The starting design is a 79-residue helical minibinder, set against precorrin 3 methylase from Bacillales (possibly just one domain of it).

Target: MNAFQKNVPDQTFETLNRHGEFTRLAVSPGIINKHYTPAQFQKIAEIAGEKGAIKYSASYSILVSIPTCDATEAVQALQEAGLYVAPSGSIIAMKACDFCDGEKMEAALITEQLYHAIEGMKVPARVRVNINGCASACYNAVYDDIGLVYQQESFDVYLGAVPMGAKAQAGTLFAKRVDVTQIENFLLHLINLYKEHARPNEPFYKFYRRTKSAEYWELVKNSINSRNIT

Starting binder: SSSLEARLEQMRYMDKSEIRKFAKQLLREVKKDADGDDPEKTEEIIESIENLLDALDNPEYFDFDNVDAFIEYVVKLLQ

Predicted starting complex, target first:
Amino acid sequence: MNAFQKNVPDQTFETLNRHGEFTRLAVSPGIINKHYTPAQFQKIAEIAGEKGAIKYSASYSILVSIPTCDATEAVQALQEAGLYVAPSGSIIAMKACDFCDGEKMEAALITEQLYHAIEGMKVPARVRVNINGCASACYNAVYDDIGLVYQQESFDVYLGAVPMGAKAQAGTLFAKRVDVTQIENFLLHLINLYKEHARPNEPFYKFYRRTKSAEYWELVKNSINSRNIT
Amino acid sequence: SSSLEARLEQMRYMDKSEIRKFAKQLLREVKKDADGDDPEKTEEIIESIENLLDALDNPEYFDFDNVDAFIEYVVKLLQ
Repeated sequence: MNAFQKNVPDQTFETLNRHGEFTRLAVSPGIINKHYTPAQFQKIAEIAGEKGAIKYSASYSILVSIPTCDATEAVQALQEAGLYVAPSGSIIAMKACDFCDGEKMEAALITEQLYHAIEGMKVPARVRVNINGCASACYNAVYDDIGLVYQQESFDVYLGAVPMGAKAQAGTLFAKRVDVTQIENFLLHLINLYKEHARPNEPFYKFYRRTKSAEYWELVKNSINSRNIT
Repeated sequence: SSSLEARLEQMRYMDKSEIRKFAKQLLREVKKDADGDDPEKTEEIIESIENLLDALDNPEYFDFDNVDAFIEYVVKLLQ
């Protein structure tokens, strides 16, 4: 028996998204919280059922594949169980660490604020914004499109990570110690530059590499530095 | 050309596998004509096709939506 076929529904994986026959839902217990209750896991399994599939993802969520005709009811049931269902497509996708299992919550309120303001915004290609709550950055903030590493009421901002392929590499420090009171507007400015100047389907790291000498990147840096450095 | 524009519009009705095959063929065709009148536009078209292919080749990372923005951009560049 082929182990790959044993772990996939009767329909092949590539047909799960074909012509909208199957919908894939990205499910998590919250932006910061990574703990599912046993009841939540049972609900996910019930919703997937015999026709669907469940998969762990690199985005700190569970992907539940179900027939498209069941999707609206499934989303409602997941939400009633206290689970978050993330938006799909070419949008800003927010990610965060668990703040050391809730022990380092200094950045929790700003993280929730950023999620509320930014997640789901339409962009030319899917962009991951990853917030890690301390300098260890152990949830890989520096390996996503826009990495935010919190320390002392501020964020170090990393851009240009290549997260996959033979040229995979961490992003580089773009701005140091962006104050928590400025970070939302700073991110919106970055996102708007990307929306305004990117080519269709151009991933953020290719956009940044192509445009990094443009004057508008320095203007963003200088506006923050002028407040903190004279 | 208007024939190429008509072919691009047909991508709206293709599934992801068909789009990928078409984009690969289109890339070969555009590269074959790379000594055309406007090399900067040709490079932009090539890069746009390559970005589309990257999105299709990495579906979990990009969660590709549709081809509408690609078609509009390339059709505009061909005019």

The binder's helices 3 and 4 lie along the target's R199–P203 loop and nearby K206. The binder loop joining them reaches target K55, G89, R126, R128 and M164. All structures and binding outcomes here come from computation; none has been measured. Each trial modifies the working design, the best so far.

## Trial 1: F62L

Binder F62, in the connecting loop, packs against target M164 and P203. With F62L, predicted binding is weaker. Leucine finds no lasting contact, the binder shifts, and its Y61 loses target R128. The larger ring may help hold the loop in place.

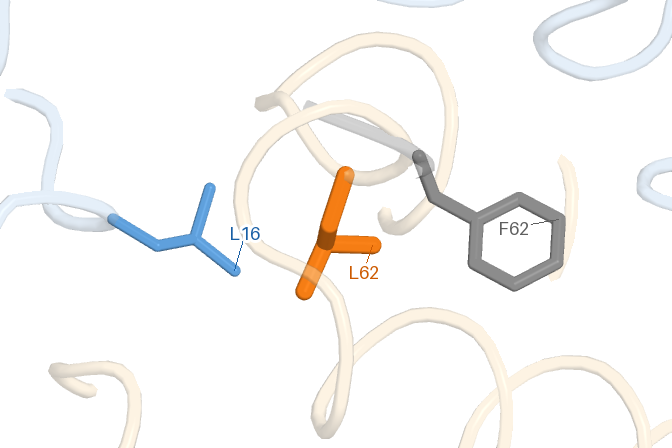
F62L near target L16, with the old side chain gray, the new one orange and the target blue. Each close-up shows one of several predicted models, with close polar atoms joined by dashes; a bond that most other predictions lack is treated as absent in the text.

## Trial 2: E60K

E60K reverses a loop charge. Binder E60 forms a salt bridge with target K55 and a backbone hydrogen bond to target R128. The modelled interaction gets much weaker, and no reliable pose emerges. Lysine is probably repelled by this positive patch.

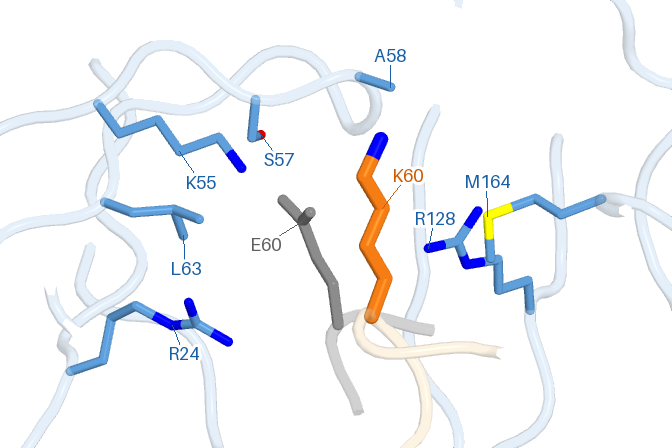
E60K with target residues including R24, K55 and R128.

## Trial 3: Y61A+F62Y

Binder Y61 packs on target R128, P163 and M164 and hydrogen-bonds to D145 and R128, while binder F62 rests on target M164 and P203. Predicted binding is weaker. In a shifted pose, A61 only grazes target G89 and R126, and Y62 has no steady partner. Either mutation could be responsible.

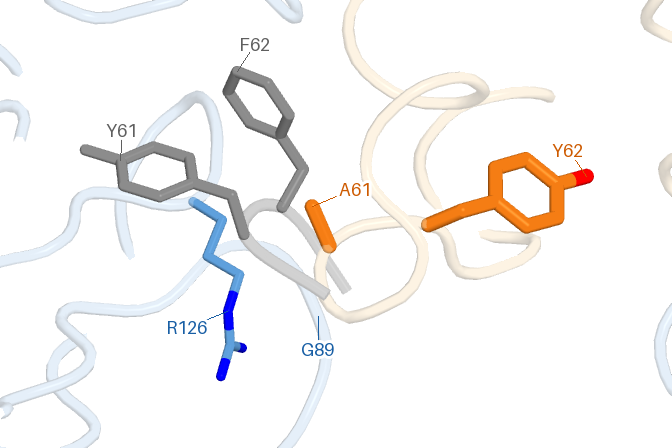
Y61A+F62Y with target G89 and R126.

## Trial 4: F64Q

Binder F64, on helix 4, only brushes target N201. Predicted binding is essentially unchanged, and the mutation is not kept. Q64 makes no steady contact. As the binder moves, its E44 pairs with target R199 while its E60 leaves target K55, so gains may offset losses.

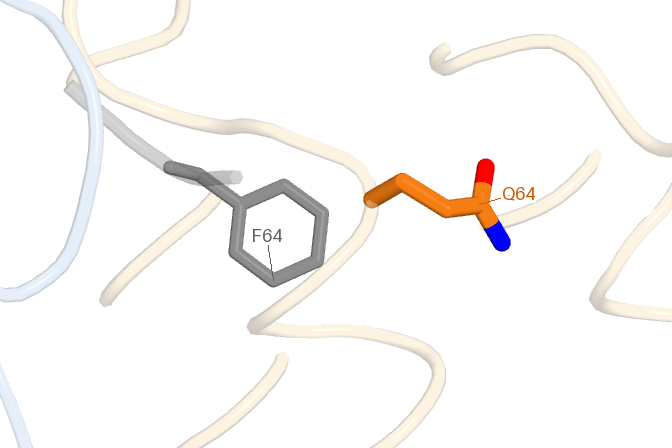
F64Q, with no target residue close enough to draw.

## Trial 5: Y61V+F70M

This pair replaces binder Y61, lying against target R128, P163 and M164, and helix 4's F70, which skims target P200 and N201. The modelled interaction gets weaker. The pose shifts and M70 packs on target N201, but V61 hardly reaches target R126 and R128. Valine may be too short and cannot hydrogen-bond through its side chain.

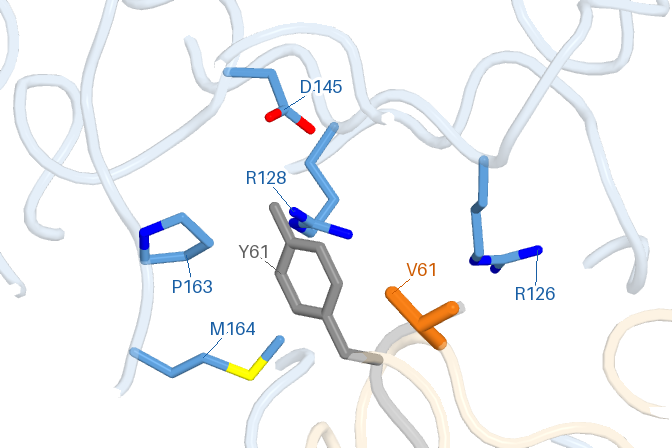
Y61V with target R126, R128, D145, P163 and M164.

## Trial 6: N51L+F62I

Binder N51, on helix 3, packs on target N201 and E202 and hydrogen-bonds to K206; binder F62 contacts target M164 and P203. Predicted binding is far weaker, with no dependable pose. Leucine cannot replace the amide's hydrogen bond, but losing the ring at 62 already hurt in trial 1, so both may contribute.

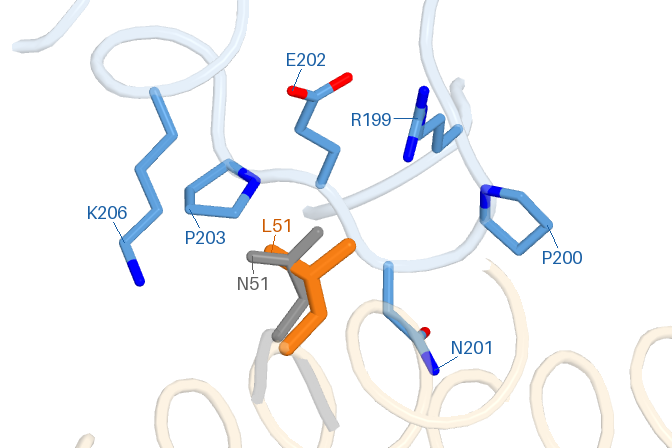
N51L with target R199–P203 and K206.

## Trial 7: D65A+Y73Q

On helix 4, binder D65 touches target G89 and hydrogen-bonds to the S90 backbone, while binder Y73 covers target P200. The modelled interaction gets much weaker. The binder shifts, A65 loses the hydrogen bond, and Q73 still meets target P200. Glutamine may cover proline less well than a ring does, and binder E47 now sits near the like charge of target E202.

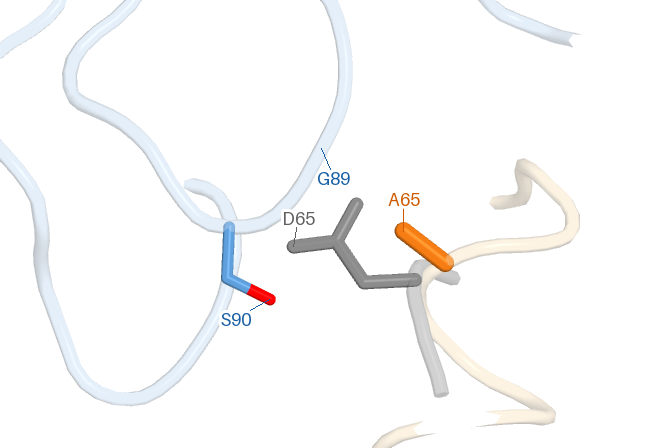
D65A with target G89 and S90.

## Trial 8: P59L+D65A

Binder P59, in the loop, has no regular target contact, whereas D65 engages target G89 and S90. Predicted binding is weaker. L59 gains a backbone hydrogen bond to target R24, but A65 loses contact and the pose changes. Losing proline's rigidity or aspartate's hydrogen bond could each be costly.

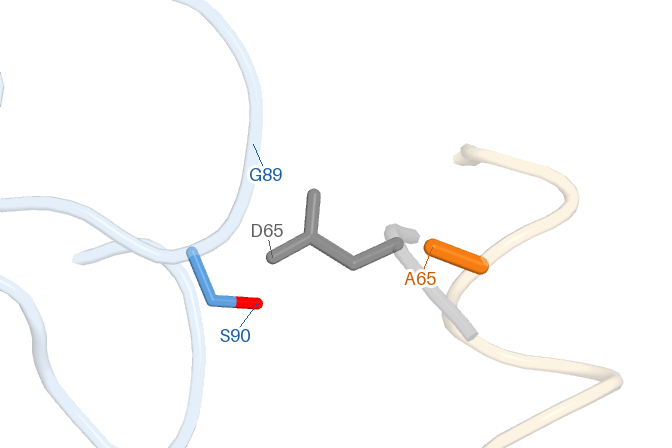
D65A with target G89 and S90.

## Trial 9: Y61Q+F64Q

Binder Y61 sits against target D145, R128, P163 and M164, and binder F64 lightly touches target N201. Predicted binding is stronger, and this becomes the working design.

The binder resettles. Q61 packs on target G89, A125 and R126 and hydrogen-bonds to the R126 backbone, while Q64 has no steady contact. Binder K16 and E44 form salt bridges with target E14 and R199, and binder E60 leaves target K55 and bonds backbone to backbone with G89. Since F64Q alone was neutral, Y61Q probably drives the gain, perhaps with its help. A slender amide seems to suit this exposed target backbone.

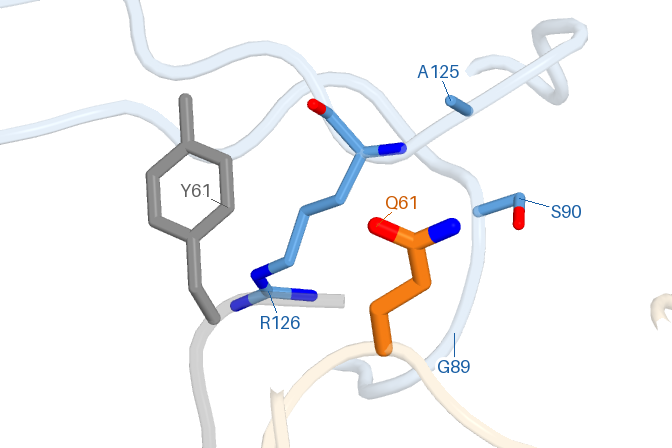
Y61Q with target G89, S90, A125 and R126.

## Trial 10: L56M+D63Q

Binder L56, on helix 3, has no steady target contact, and loop residue D63 now only grazes target G89. The modelled interaction gets stronger, and both mutations are carried forward. Q63 hydrogen-bonds to target S88 and packs on G89, while M56 still lacks a partner. Glutamine's extra reach is a plausible cause, though neither mutation is tested alone.

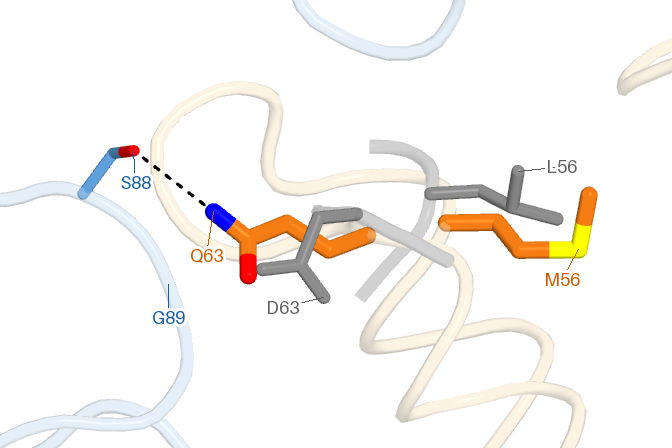
L56M+D63Q with target S88 and G89.

## Trial 11: D15E+Q61G

Binder D15, in an earlier loop, makes no lasting contact. Binder Q61 nestles among target G89, S90, A125 and R126, bonding to the R126 backbone. Predicted binding is weaker. E15 reaches target R18, but G61 retains only glancing contacts. Glycine likely leaves the niche empty and loosens the loop.

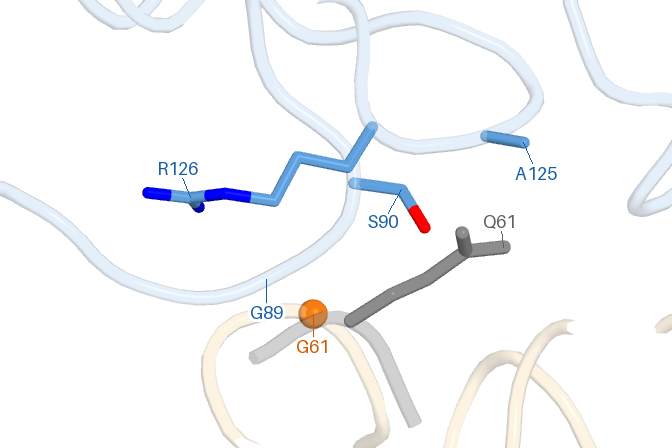
Q61G with target G89, S90, A125 and R126.

## Trial 12: F62Y+F70Y

Each mutation adds a hydroxyl. Binder F62 now has no steady target contact, and F70 just brushes target N201. The modelled interaction gets far weaker. Y62 skims target P203 and Y70 packs on N201, but the binder shifts, separating its E44 from target R199 and its N51 from target N201 and E202. The hydroxyls may disturb the packing that positions helix 3.

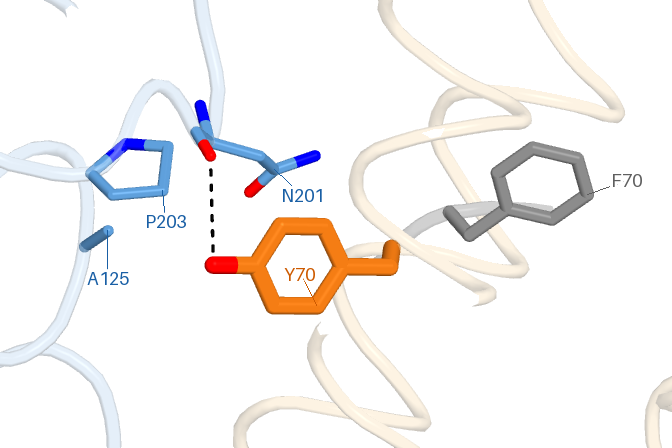
F70Y with target A125, N201 and P203.

## Trial 13: N58D

Binder N58, in the connecting loop, makes only slight contact with target R126. With N58D, predicted binding is stronger, and the working design takes it up. D58 forms a salt bridge with target R128. Aspartate is about the size of asparagine, so the gain most likely comes from placing negative charge beside the target's arginines.

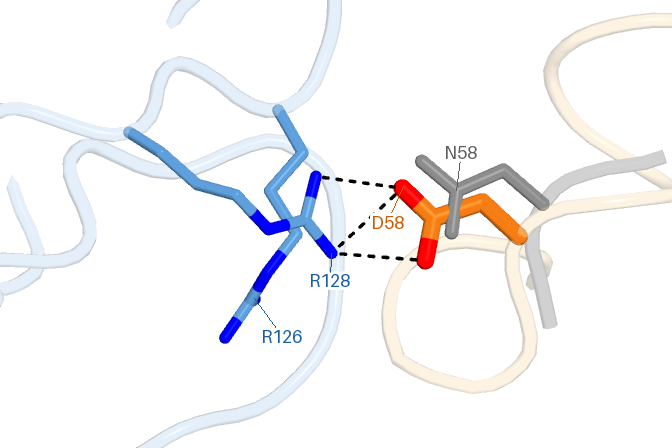
N58D with target R126 and R128.

## Trial 14: L52H+Q61Y

Binder L52, on helix 3, grazes target N201. Binder Q61 fills its niche, hydrogen-bonding to target S90 and the R126 backbone. The modelled interaction gets much weaker. H52 has no steady contact, Y61 keeps only packing on target R126, and the shifted binder loses E60's backbone bonds. Tyrosine may be too bulky for this niche, though histidine could also disturb the helix.

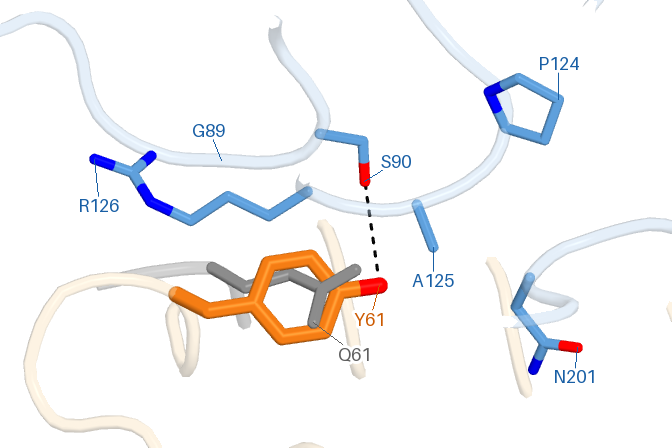
Q61Y with target residues including G89, S90, A125 and R126.

## Trial 15: E60N+Q61E

Binder E60 now forms a salt bridge with target R128, hydrogen-bonds to target S59, packs on R126 and makes backbone bonds to G89 and R126. Binder Q61 bonds to target S90 and R126. Predicted binding is far weaker. E61 preserves glutamine's contacts, while N60 keeps only the backbone bonds. That points toward the lost glutamate at 60, although a charge at 61 may also be costly beside target backbone oxygens.

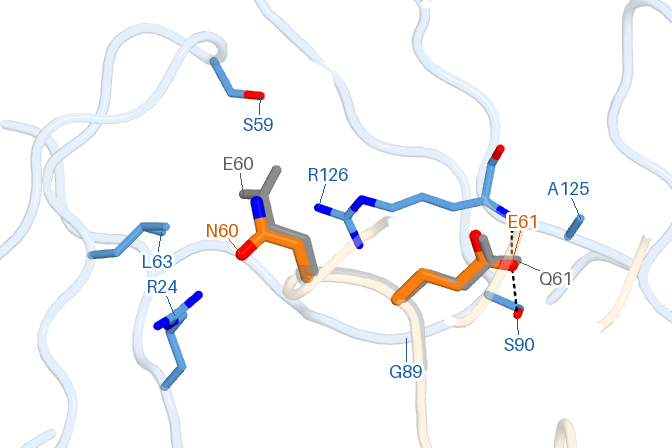
E60N+Q61E with target residues including S59, G89, S90 and R126.

## Trial 16: K16V+E50N

Binder K16, on helix 2, forms a salt bridge with target E14, and helix 3's E50 lightly touches target K206. The modelled interaction holds about steady, and the working design stays. V16 merely brushes target E14, and N50 remains marginal. The lost salt bridge may be too exposed to water to matter much.

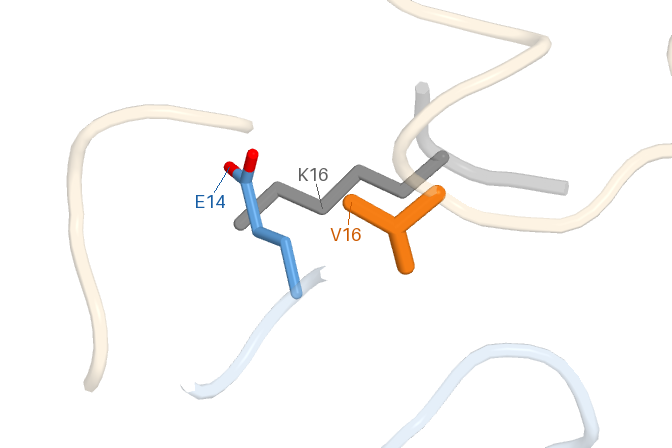
K16V with target E14.

## Trial 17: D54Q+D65S

Binder D54, on helix 3, and D65, on helix 4, form salt bridges with target K206 and K122, respectively. Predicted binding is about the same, and neither mutation is kept. S65 has no steady contact, but Q54 packs on target P203 and hydrogen-bonds to Y205, which may compensate for the lost charge pairs.

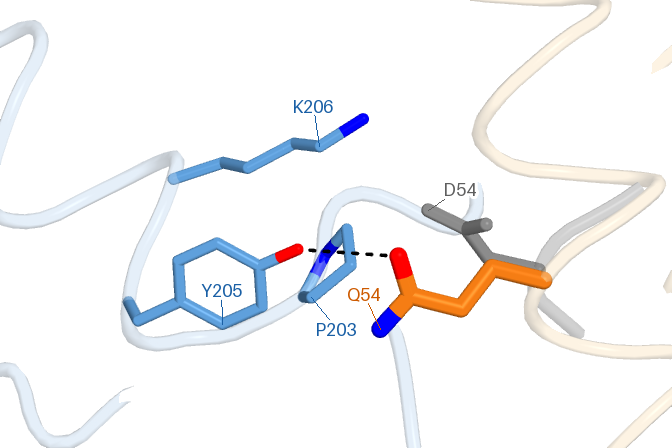
D54Q with target P203, Y205 and K206.

## What this target wants

The best design overall carries L56M+N58D+Y61Q+D63Q+F64Q. Its predicted binding is far stronger than the starting design's, and its interface is modelled with confidence.

Final binder: SSSLEARLEQMRYMDKSEIRKFAKQLLREVKKDADGDDPEKTEEIIESIENLLDAMDDPEQFQQDNVDAFIEYVVKLLQ

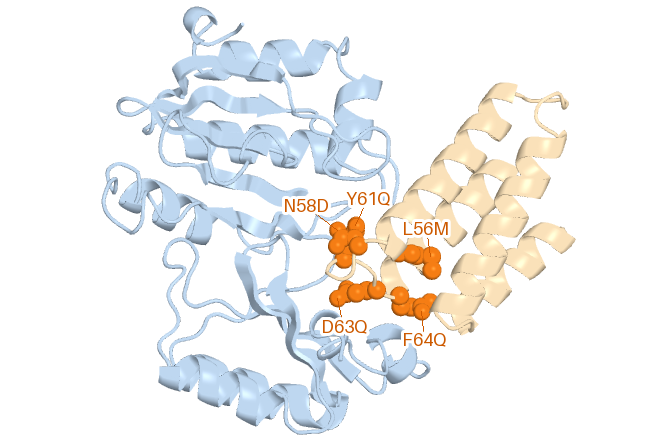
The final complex, with the target pale blue, the binder pale orange and the side chains that differ from the start as orange spheres.

The predictions favor an acidic, polar connecting loop. Binder D58 and E60 complement target R128, Q61 fits against target G89, S90, A125 and R126, and Q63 reaches target S88. The helices supply the other side of the interface: binder N51 lies on target N201–P203, N66 bonds to target S90 and N201, Y73 covers target P200, and acidic E44, E47 and D54 meet target R199 and K206. The salt bridges of binder K16, D54 and D65 appear replaceable.

The predictions disfavor lysine at binder position 60 and leucine in place of F62, which seems worth keeping even without steady target contact. On less certain evidence from paired mutations, they also favor retaining N51, F70 and Y73, and avoiding alanine at 65, a neutral residue at 60, and small or bulky replacements for Q61.